# Recognizing a bacterial acylphosphatase with a nanobody

This site on a bacterial acylphosphatase mixes hydrophobic side chains with charged groups and polar backbone. Covering the former is favorable, but burying the latter costs hydrogen bonds to water, which a binder must repay.

Target sequence: MPGRVRKRFIISGIVQGVGFRYYALKTALRFNIVGKVANASDESVIVEAEGMPEQVEEFSVFLRKGPLGSFVENVEEKDIEVTGENGFRIVSHMDM

Starting nanobody: QVQLVESGGGLVQAGGSLRLSCGASGTIARFLILGWYRQASGKQRELVASITNTLRTKYADSVKGRFTISRDNAKNTVYLQMNSLKPEDTAVYYCKAGTRIGGEQYEYWGQGTQVTVSS

Co-folded model of the target and the binder:
């Protein structure tokens, strides 16, 4: 049965200190994505995104582009369990 | 338009040192990120070290404390100083340059230079 998906993205490169988390928030609102984003201690950005598969895919394309001032070197993706959470939040750390 | 040429590879005994250089055909000052990658026989290419236009660095865990990346914009060159070399460091080493033009990312790669570390 098609339904909502949730993915974790681990984004590396020039991605902290460049407005990446705010870029992810604005992009998530545009594509009706719920979830969260955090800076990680290894200087990566971690995003969890939940929504319809097509919207999550479109969201991932924007994560790979990144905001002006960033350079996305690599993006790892992993399917994770749907949570049904509301909204999209910037958080201080991501539970892995 | 951008050509990257690596040099400085070769054969060295374990515990020794090498310095790799990567020269660019244009100014490296406009690149957001410069880096060194390596590919050992039968393995995937992996990041070794990168340096940003603001001089922030990142290193693979396996090389931290032994390798140092640097850039010299005046000479249009990026360097990788490799100390305390191990046989596991044997690989072809590639230089990469990355930039953003008009909202699009561009990456350029060199041809690679072989580093062989004998025990």
């Amino acid at each position: 049965m098609p339904g909502r998906v949730r993915k974790r993205f681990i984004i590396s490169g020039i991605v902290q200190g460049v407005g990446f988390r705010y870029y992810a928030l604005k992009t998530a609102l545009r594509f009706n994505i719920v979830g969260k984003v955090a800076n990680a201690s290894d200087e990566s950005v971690i995003v969890e995104a939940e929504g319809m598969p097509e919207q999550v895919e479109e969201f991932s394309v924007f994560l790979r582009k990144g905001p002006l001032g960033s350079f996305v070197e690599n993006v790892e993706e992993k399917d994770i369990e749907v949570t049904g959470e509301n909204g999209f939040r910037i958080v201080s750390h991501m539970d892995m | 338009q951008v050509q990257l040429v690596e040099s400085g590879g070769g054969l060295v005994q374990a515990g020794g040192s090498l310095r790799l250089s990567c020269g660019a055909s244009g100014t490296i000052a406009r690149f957001l990120i410069l880096g060194w990658y390596r590919q050992a026989s039968g393995k995937q290419r992996e990041l070794v070290a990168s340096i940003t236009n603001t001089l922030r660095t990142k290193y693979a865990d396996s090389v931290k404390g032994r390798f140092t990346i640097s850039r010299d914009n005046a000479k249009n060159t990026v360097y990788l100083q490799m100390n305390s070399l191990k046989p596991e460091d044997t690989a072809v080493y590639y230089c990469k340059a990355g930039t953003r033009i008009g909202g699009e990312q561009y990456e350029y790669w060199g041809q690679g230079t072989q580093v062989t570390v004998s025990s």

All structures and binding outcomes here come from computation rather than experiment. Numbering is sequential along each chain, not by an antibody scheme.

The target presents S12, G13, I14, E43, F71, V72 and E73 on strands, R64 and K65 on a helix, and G66, P67 and S70 in a loop. Initially, binder L32, I33, Q105 and E107 surround target F71, while binder Y37 and K96 engage target E73.

## 1. Q105Y

What Q105Y produces is weaker predicted binding. In CDR3, the original glutamine rests against target F71 and V72 and hydrogen-bonds to the V72 backbone. The tyrosine variant cannot be placed reliably, so its contacts offer no explanation. The starting design remains the running best.

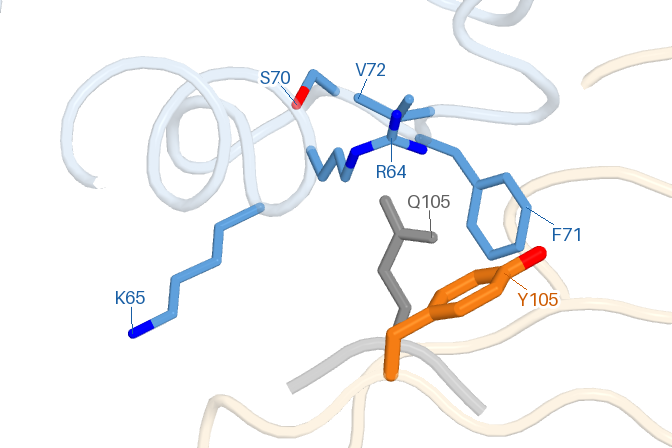
Q105Y overlaid on the earlier pose near target K65, F71 and V72, with the old side chain gray, the new one orange and target residues blue. Dashes in these pictures mark polar contacts in a single prediction; the text follows the consensus of the predictions, so the two can differ.

## 2. G98S/R100I

Carrying G98S/R100I, the binder is predicted to interact more weakly than the running best. In CDR3, G98 grazes target F71, while R100 hydrogen-bonds to the target backbone at K65 and S70 and to the S70 side chain. Isoleucine's side chain cannot donate such bonds, a plausible cost, although no dependable pose emerges and G98S may contribute. Neither change is kept.

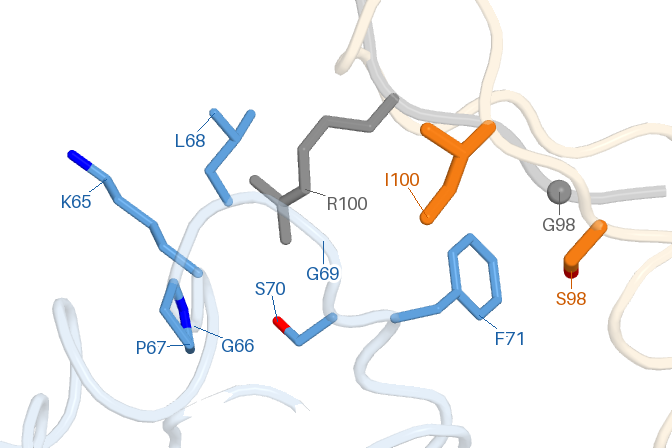
G98S/R100I beside target K65, S70 and F71.

## 3. K58R/Y106Q

With K58R/Y106Q, the modelled interaction is reinforced. In CDR2, K58 lightly contacts target S12 and D42, and arginine extends that reach to G13 and E73. Binder position 106 only brushes target F71 before and after. Arginine's broad positive group may suit the acidic neighborhood, but these faint contacts do not establish the cause. Both changes are carried forward.

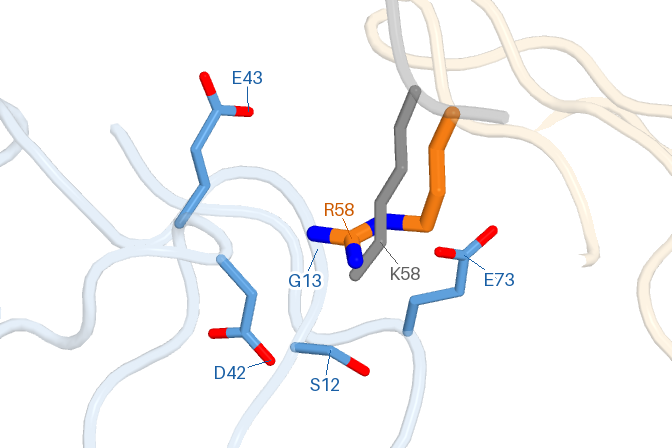
K58R near target S12, G13, D42 and E73.

## 4. T52Y

Grafting T52Y onto the running best improves its predicted grip. Threonine at this CDR2 position lies against target I14. Tyrosine keeps that contact, covers target G13 and hydrogen-bonds to target E73. The ring probably exploits the space over a glycine while carrying its hydroxyl out to the carboxylate. The change is kept.

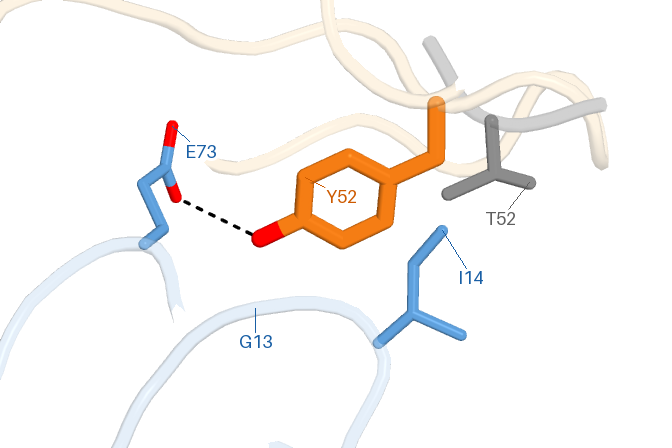
T52Y with target G13, I14 and E73.

## 5. I33V/R58W

I33V/R58W seems to diminish computed affinity. In CDR1, the shorter valine still meets target I14 and F71 but no longer E73. W58 gives up arginine's charge and its glancing contacts with target S12 and E73. Elsewhere, binder R100 loses hydrogen bonds to the target's P67 backbone and S70 side chain. Either change could be responsible, and both are dropped.

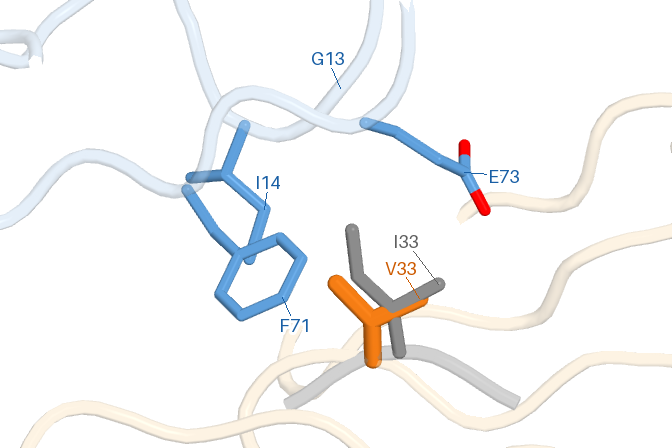
I33V beside target I14, F71 and E73.

## 6. Y52S/Q106Y

For Y52S/Q106Y, the predicted binding outlook is likely negative. Serine retains contact with target I14 but loses the G13 packing and E73 hydrogen bond, suggesting that a hydroxyl needs reach here. Binder position 106 remains peripheral. A salt bridge gained between binder K96 and target E73 apparently does not compensate. The running best stands.

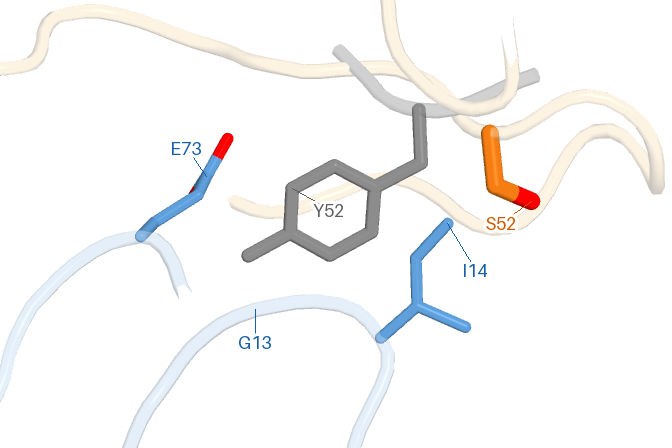
Y52S with target G13, I14 and E73.

## 7. L32E/T99R/R100K/Q105Y

What L32E/T99R/R100K/Q105Y produces is tighter predicted binding. In CDR1, E32 keeps contact with target F71 and adds I14, while binder position 99 stays marginal. K100 preserves arginine's hydrogen bonds to target K65, P67 and S70 and also leans on F71. Y105 bonds to the target backbone at K65 and V72 and lies against K65 and F71.

Since Q105Y alone is unfavorable in variant 1, its effect appears to depend on the surrounding sequence. No single change can claim the gain, and all are carried forward.

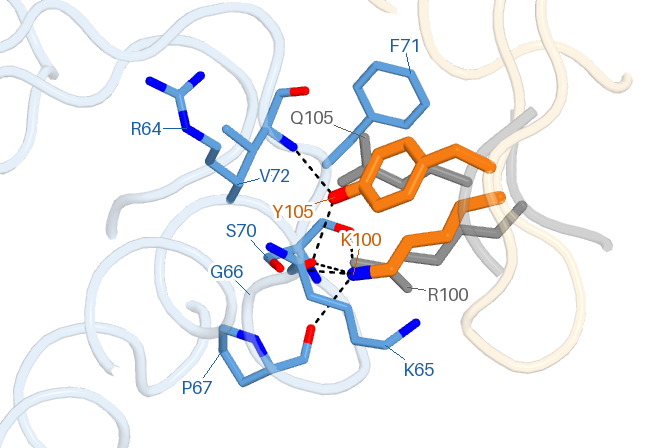
R100K and Q105Y among target K65, P67, S70, F71 and V72.

## 8. R30S/I33L/R99S/K100R

Carrying R30S/I33L/R99S/K100R, the binder is expected to interact far more weakly than the running best. Beforehand, I33 sits against target F71 and E73 and K100 bonds to the target loop, whereas binder R30 and R99 make little or no contact. The variant has no trustworthy pose, leaving the large loss unexplained. The set is discarded.

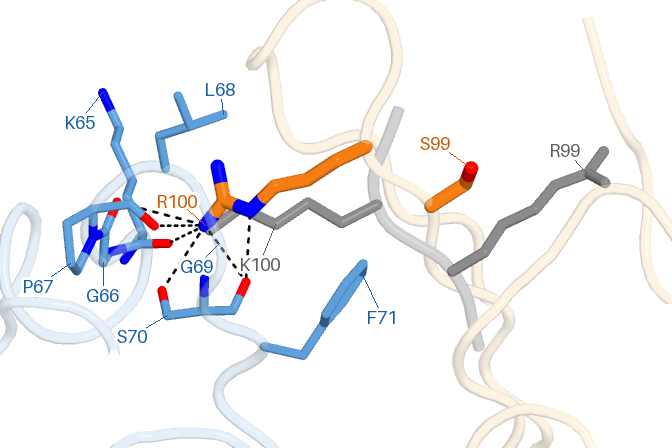
R99S and K100R near target K65, P67, S70 and F71.

## 9. A29S/E32L/Y52T/Y105Q

Due to A29S/E32L/Y52T/Y105Q, the modelled interaction is undermined. Binder position 29 has no lasting contact either way. L32 loses target I14, T52 loses target G13 and E73, and Q105 loses target K65. Binder Y37 regains its hydrogen bond to target E73, but the reduced coverage probably outweighs it. None of the changes is kept.

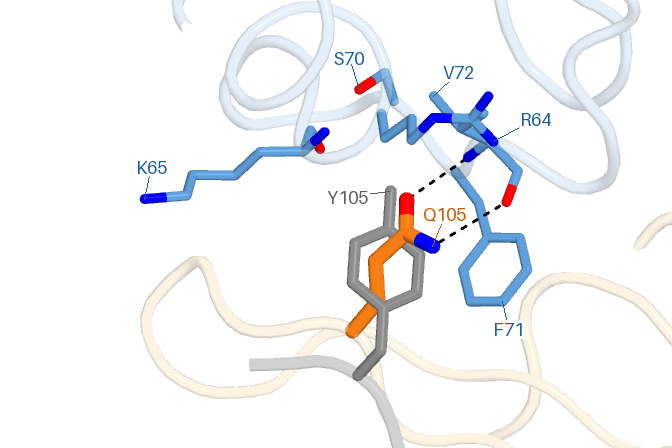
Y105Q beside target K65, F71 and V72.

## 10. I33L/L55G

Adding I33L/L55G to the running best tightens its predicted grip. L33 contacts target F71 and E73 just as isoleucine does. CDR2 position 55 has no persistent target contact, yet neighboring T54 now settles against target I14. Glycine may let the loop adjust, though its effect is not isolated. Both changes are retained.

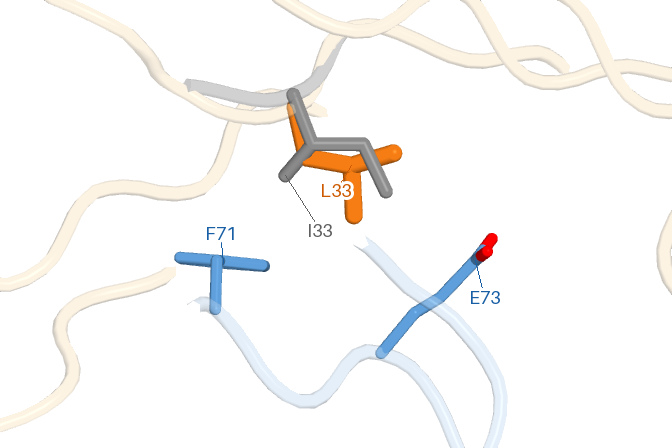
I33L with target F71 and E73.

## 11. N53F/G98I

N53F/G98I seems to diminish predicted affinity sharply. In the running best, N53 in CDR2 skims target I14, and G98 skims target F71. Larger hydrophobic residues might crowd the interface or distort the binder's loops, but the complex is too uncertain to tell. Both changes are dropped.

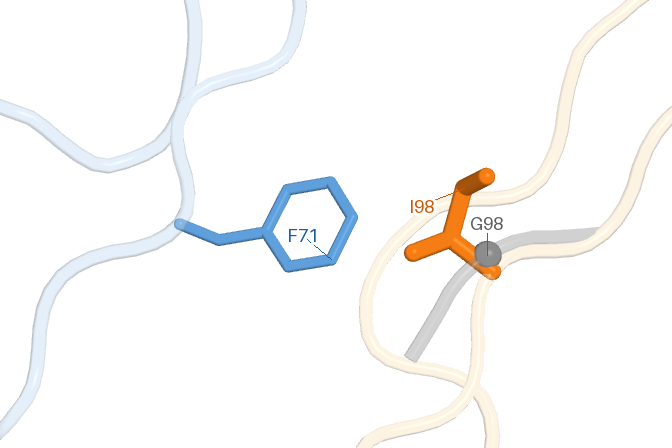
G98I overlaid on the earlier pose beside target F71.

## 12. E32Q/R99Q/K100R/Y105Q

The computed binding outlook for E32Q/R99Q/K100R/Y105Q is likely negative. Contacts at binder positions 32 and 99 persist. R100 rests on target L68 instead of F71 and lacks lysine's bond to the P67 backbone, while Q105 relinquishes target K65. These CDR3 losses are plausible causes, although altered charge may also matter. The running best is unchanged.

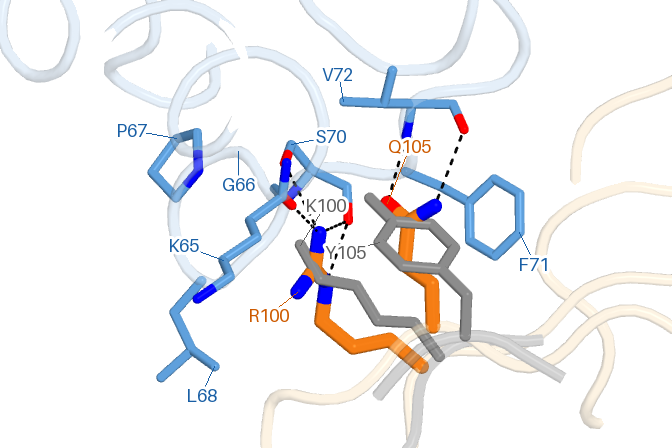
K100R and Y105Q among target K65, P67, L68, F71 and V72.

## 13. Y52T/Y105Q

What Y52T/Y105Q produces is much weaker predicted binding. T52 holds only target I14, and Q105 keeps target F71 and V72 but not K65. Unchanged binder residues also lose contacts: T54 with target I14, R56 with the target G13 backbone, and K100 with target F71. Together, the tyrosines may help seat their neighbors, and both stay in the running best.

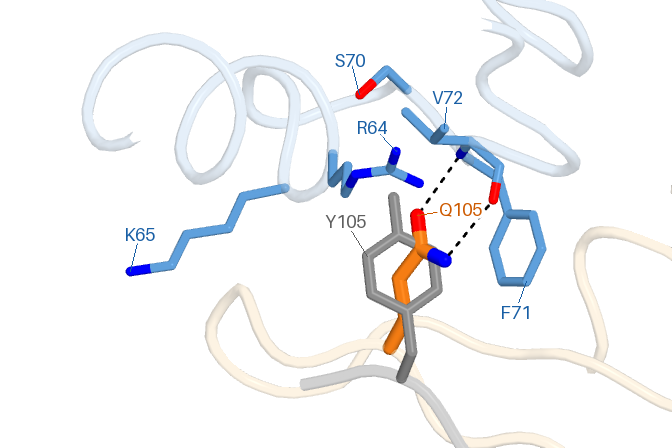
Y105Q near target K65, F71 and V72.

## 14. E32L/Y105Q

Carrying E32L/Y105Q, the binder forms a weaker modelled interaction than the running best. L32 loses target I14 despite being more hydrophobic, and Q105 again loses target K65. The decline is smaller than in variant 13, consistent with a benefit from retaining binder Y52. Neither change is adopted.

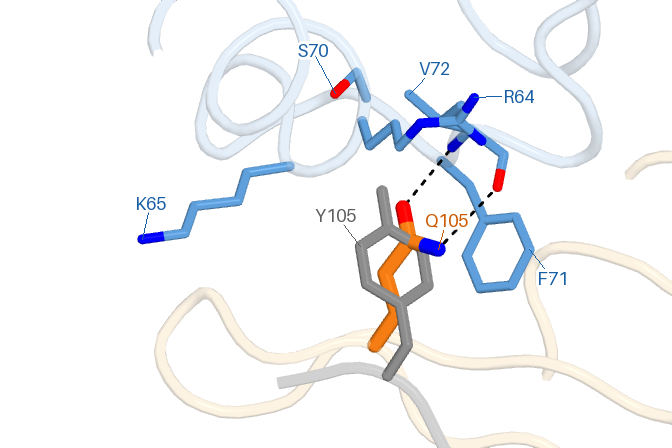
Y105Q with target R64, K65, S70, F71 and V72.

## 15. Y105I

Due to Y105I, the predicted interaction is weakened. Isoleucine still lies against target F71 and V72, but the K65 packing and the hydrogen bonds to the target backbone disappear. This isolated change suggests that hydrophobic contact alone cannot replace tyrosine's reach and bonding. Tyrosine is retained.

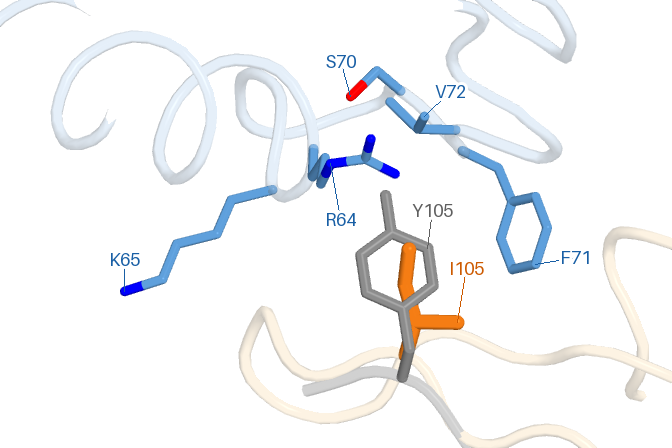
Y105I beside target K65, F71 and V72.

## 16. L33W

Grafting L33W onto the running best greatly loosens its predicted grip. Leucine fits against target F71 and E73, whereas the tryptophan variant yields no reliable arrangement. The indole is probably too bulky for this position. The change is discarded.

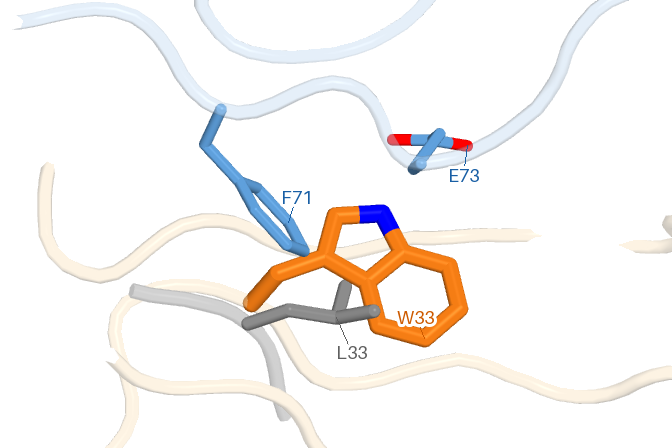
L33W near target F71 and E73.

## What this target wants from a binder

The overall best is variant 10, predicted to bind far better than the start and modelled with a confident interface. It carries L32E/I33L/T52Y/L55G/K58R/T99R/R100K/Q105Y/Y106Q.

Final sequence: QVQLVESGGGLVQAGGSLRLSCGASGTIARFELLGWYRQASGKQRELVASIYNTGRTRYADSVKGRFTISRDNAKNTVYLQMNSLKPEDTAVYYCKAGRKIGGEYQEYWGQGTQVTVSS

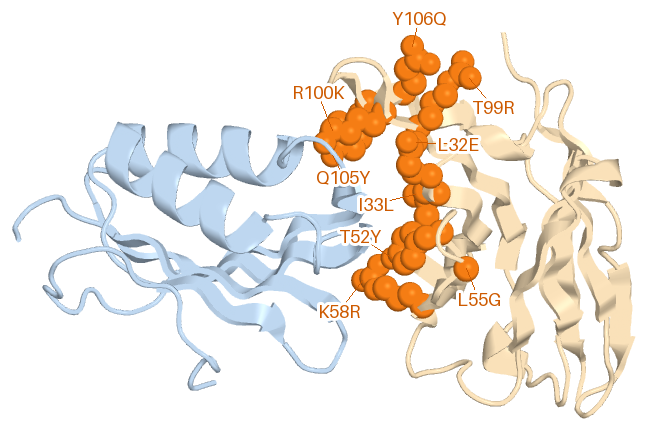
The final complex, with the target pale blue, the binder pale orange and side chains that differ from the start as orange spheres.

The predictions favor side chains that combine packing with hydrogen bonding. The clearest cases are binder Y52, which spans target G13, I14 and E73, and binder Y105, which in this sequence context covers target F71 and bonds to the K65 and V72 backbone.

Along the target loop, the models favor a long hydrogen-bond donor at binder position 100, lysine in the best design. Binder E32 and a medium-sized aliphatic residue at 33 complete the packing around target F71. The target's acids find positive partners, with binder R56 forming a salt bridge to target E43 and binder R58 to target E73. Support for E32, R58 and K100 comes only from combined changes, and R56 is never varied.

The predictions disfavor shortening either tyrosine in the final design or placing tryptophan at 33. Less certainly, they argue against added bulk at binder positions 53 and 98 and against hydrophobic replacements at 58 and 100.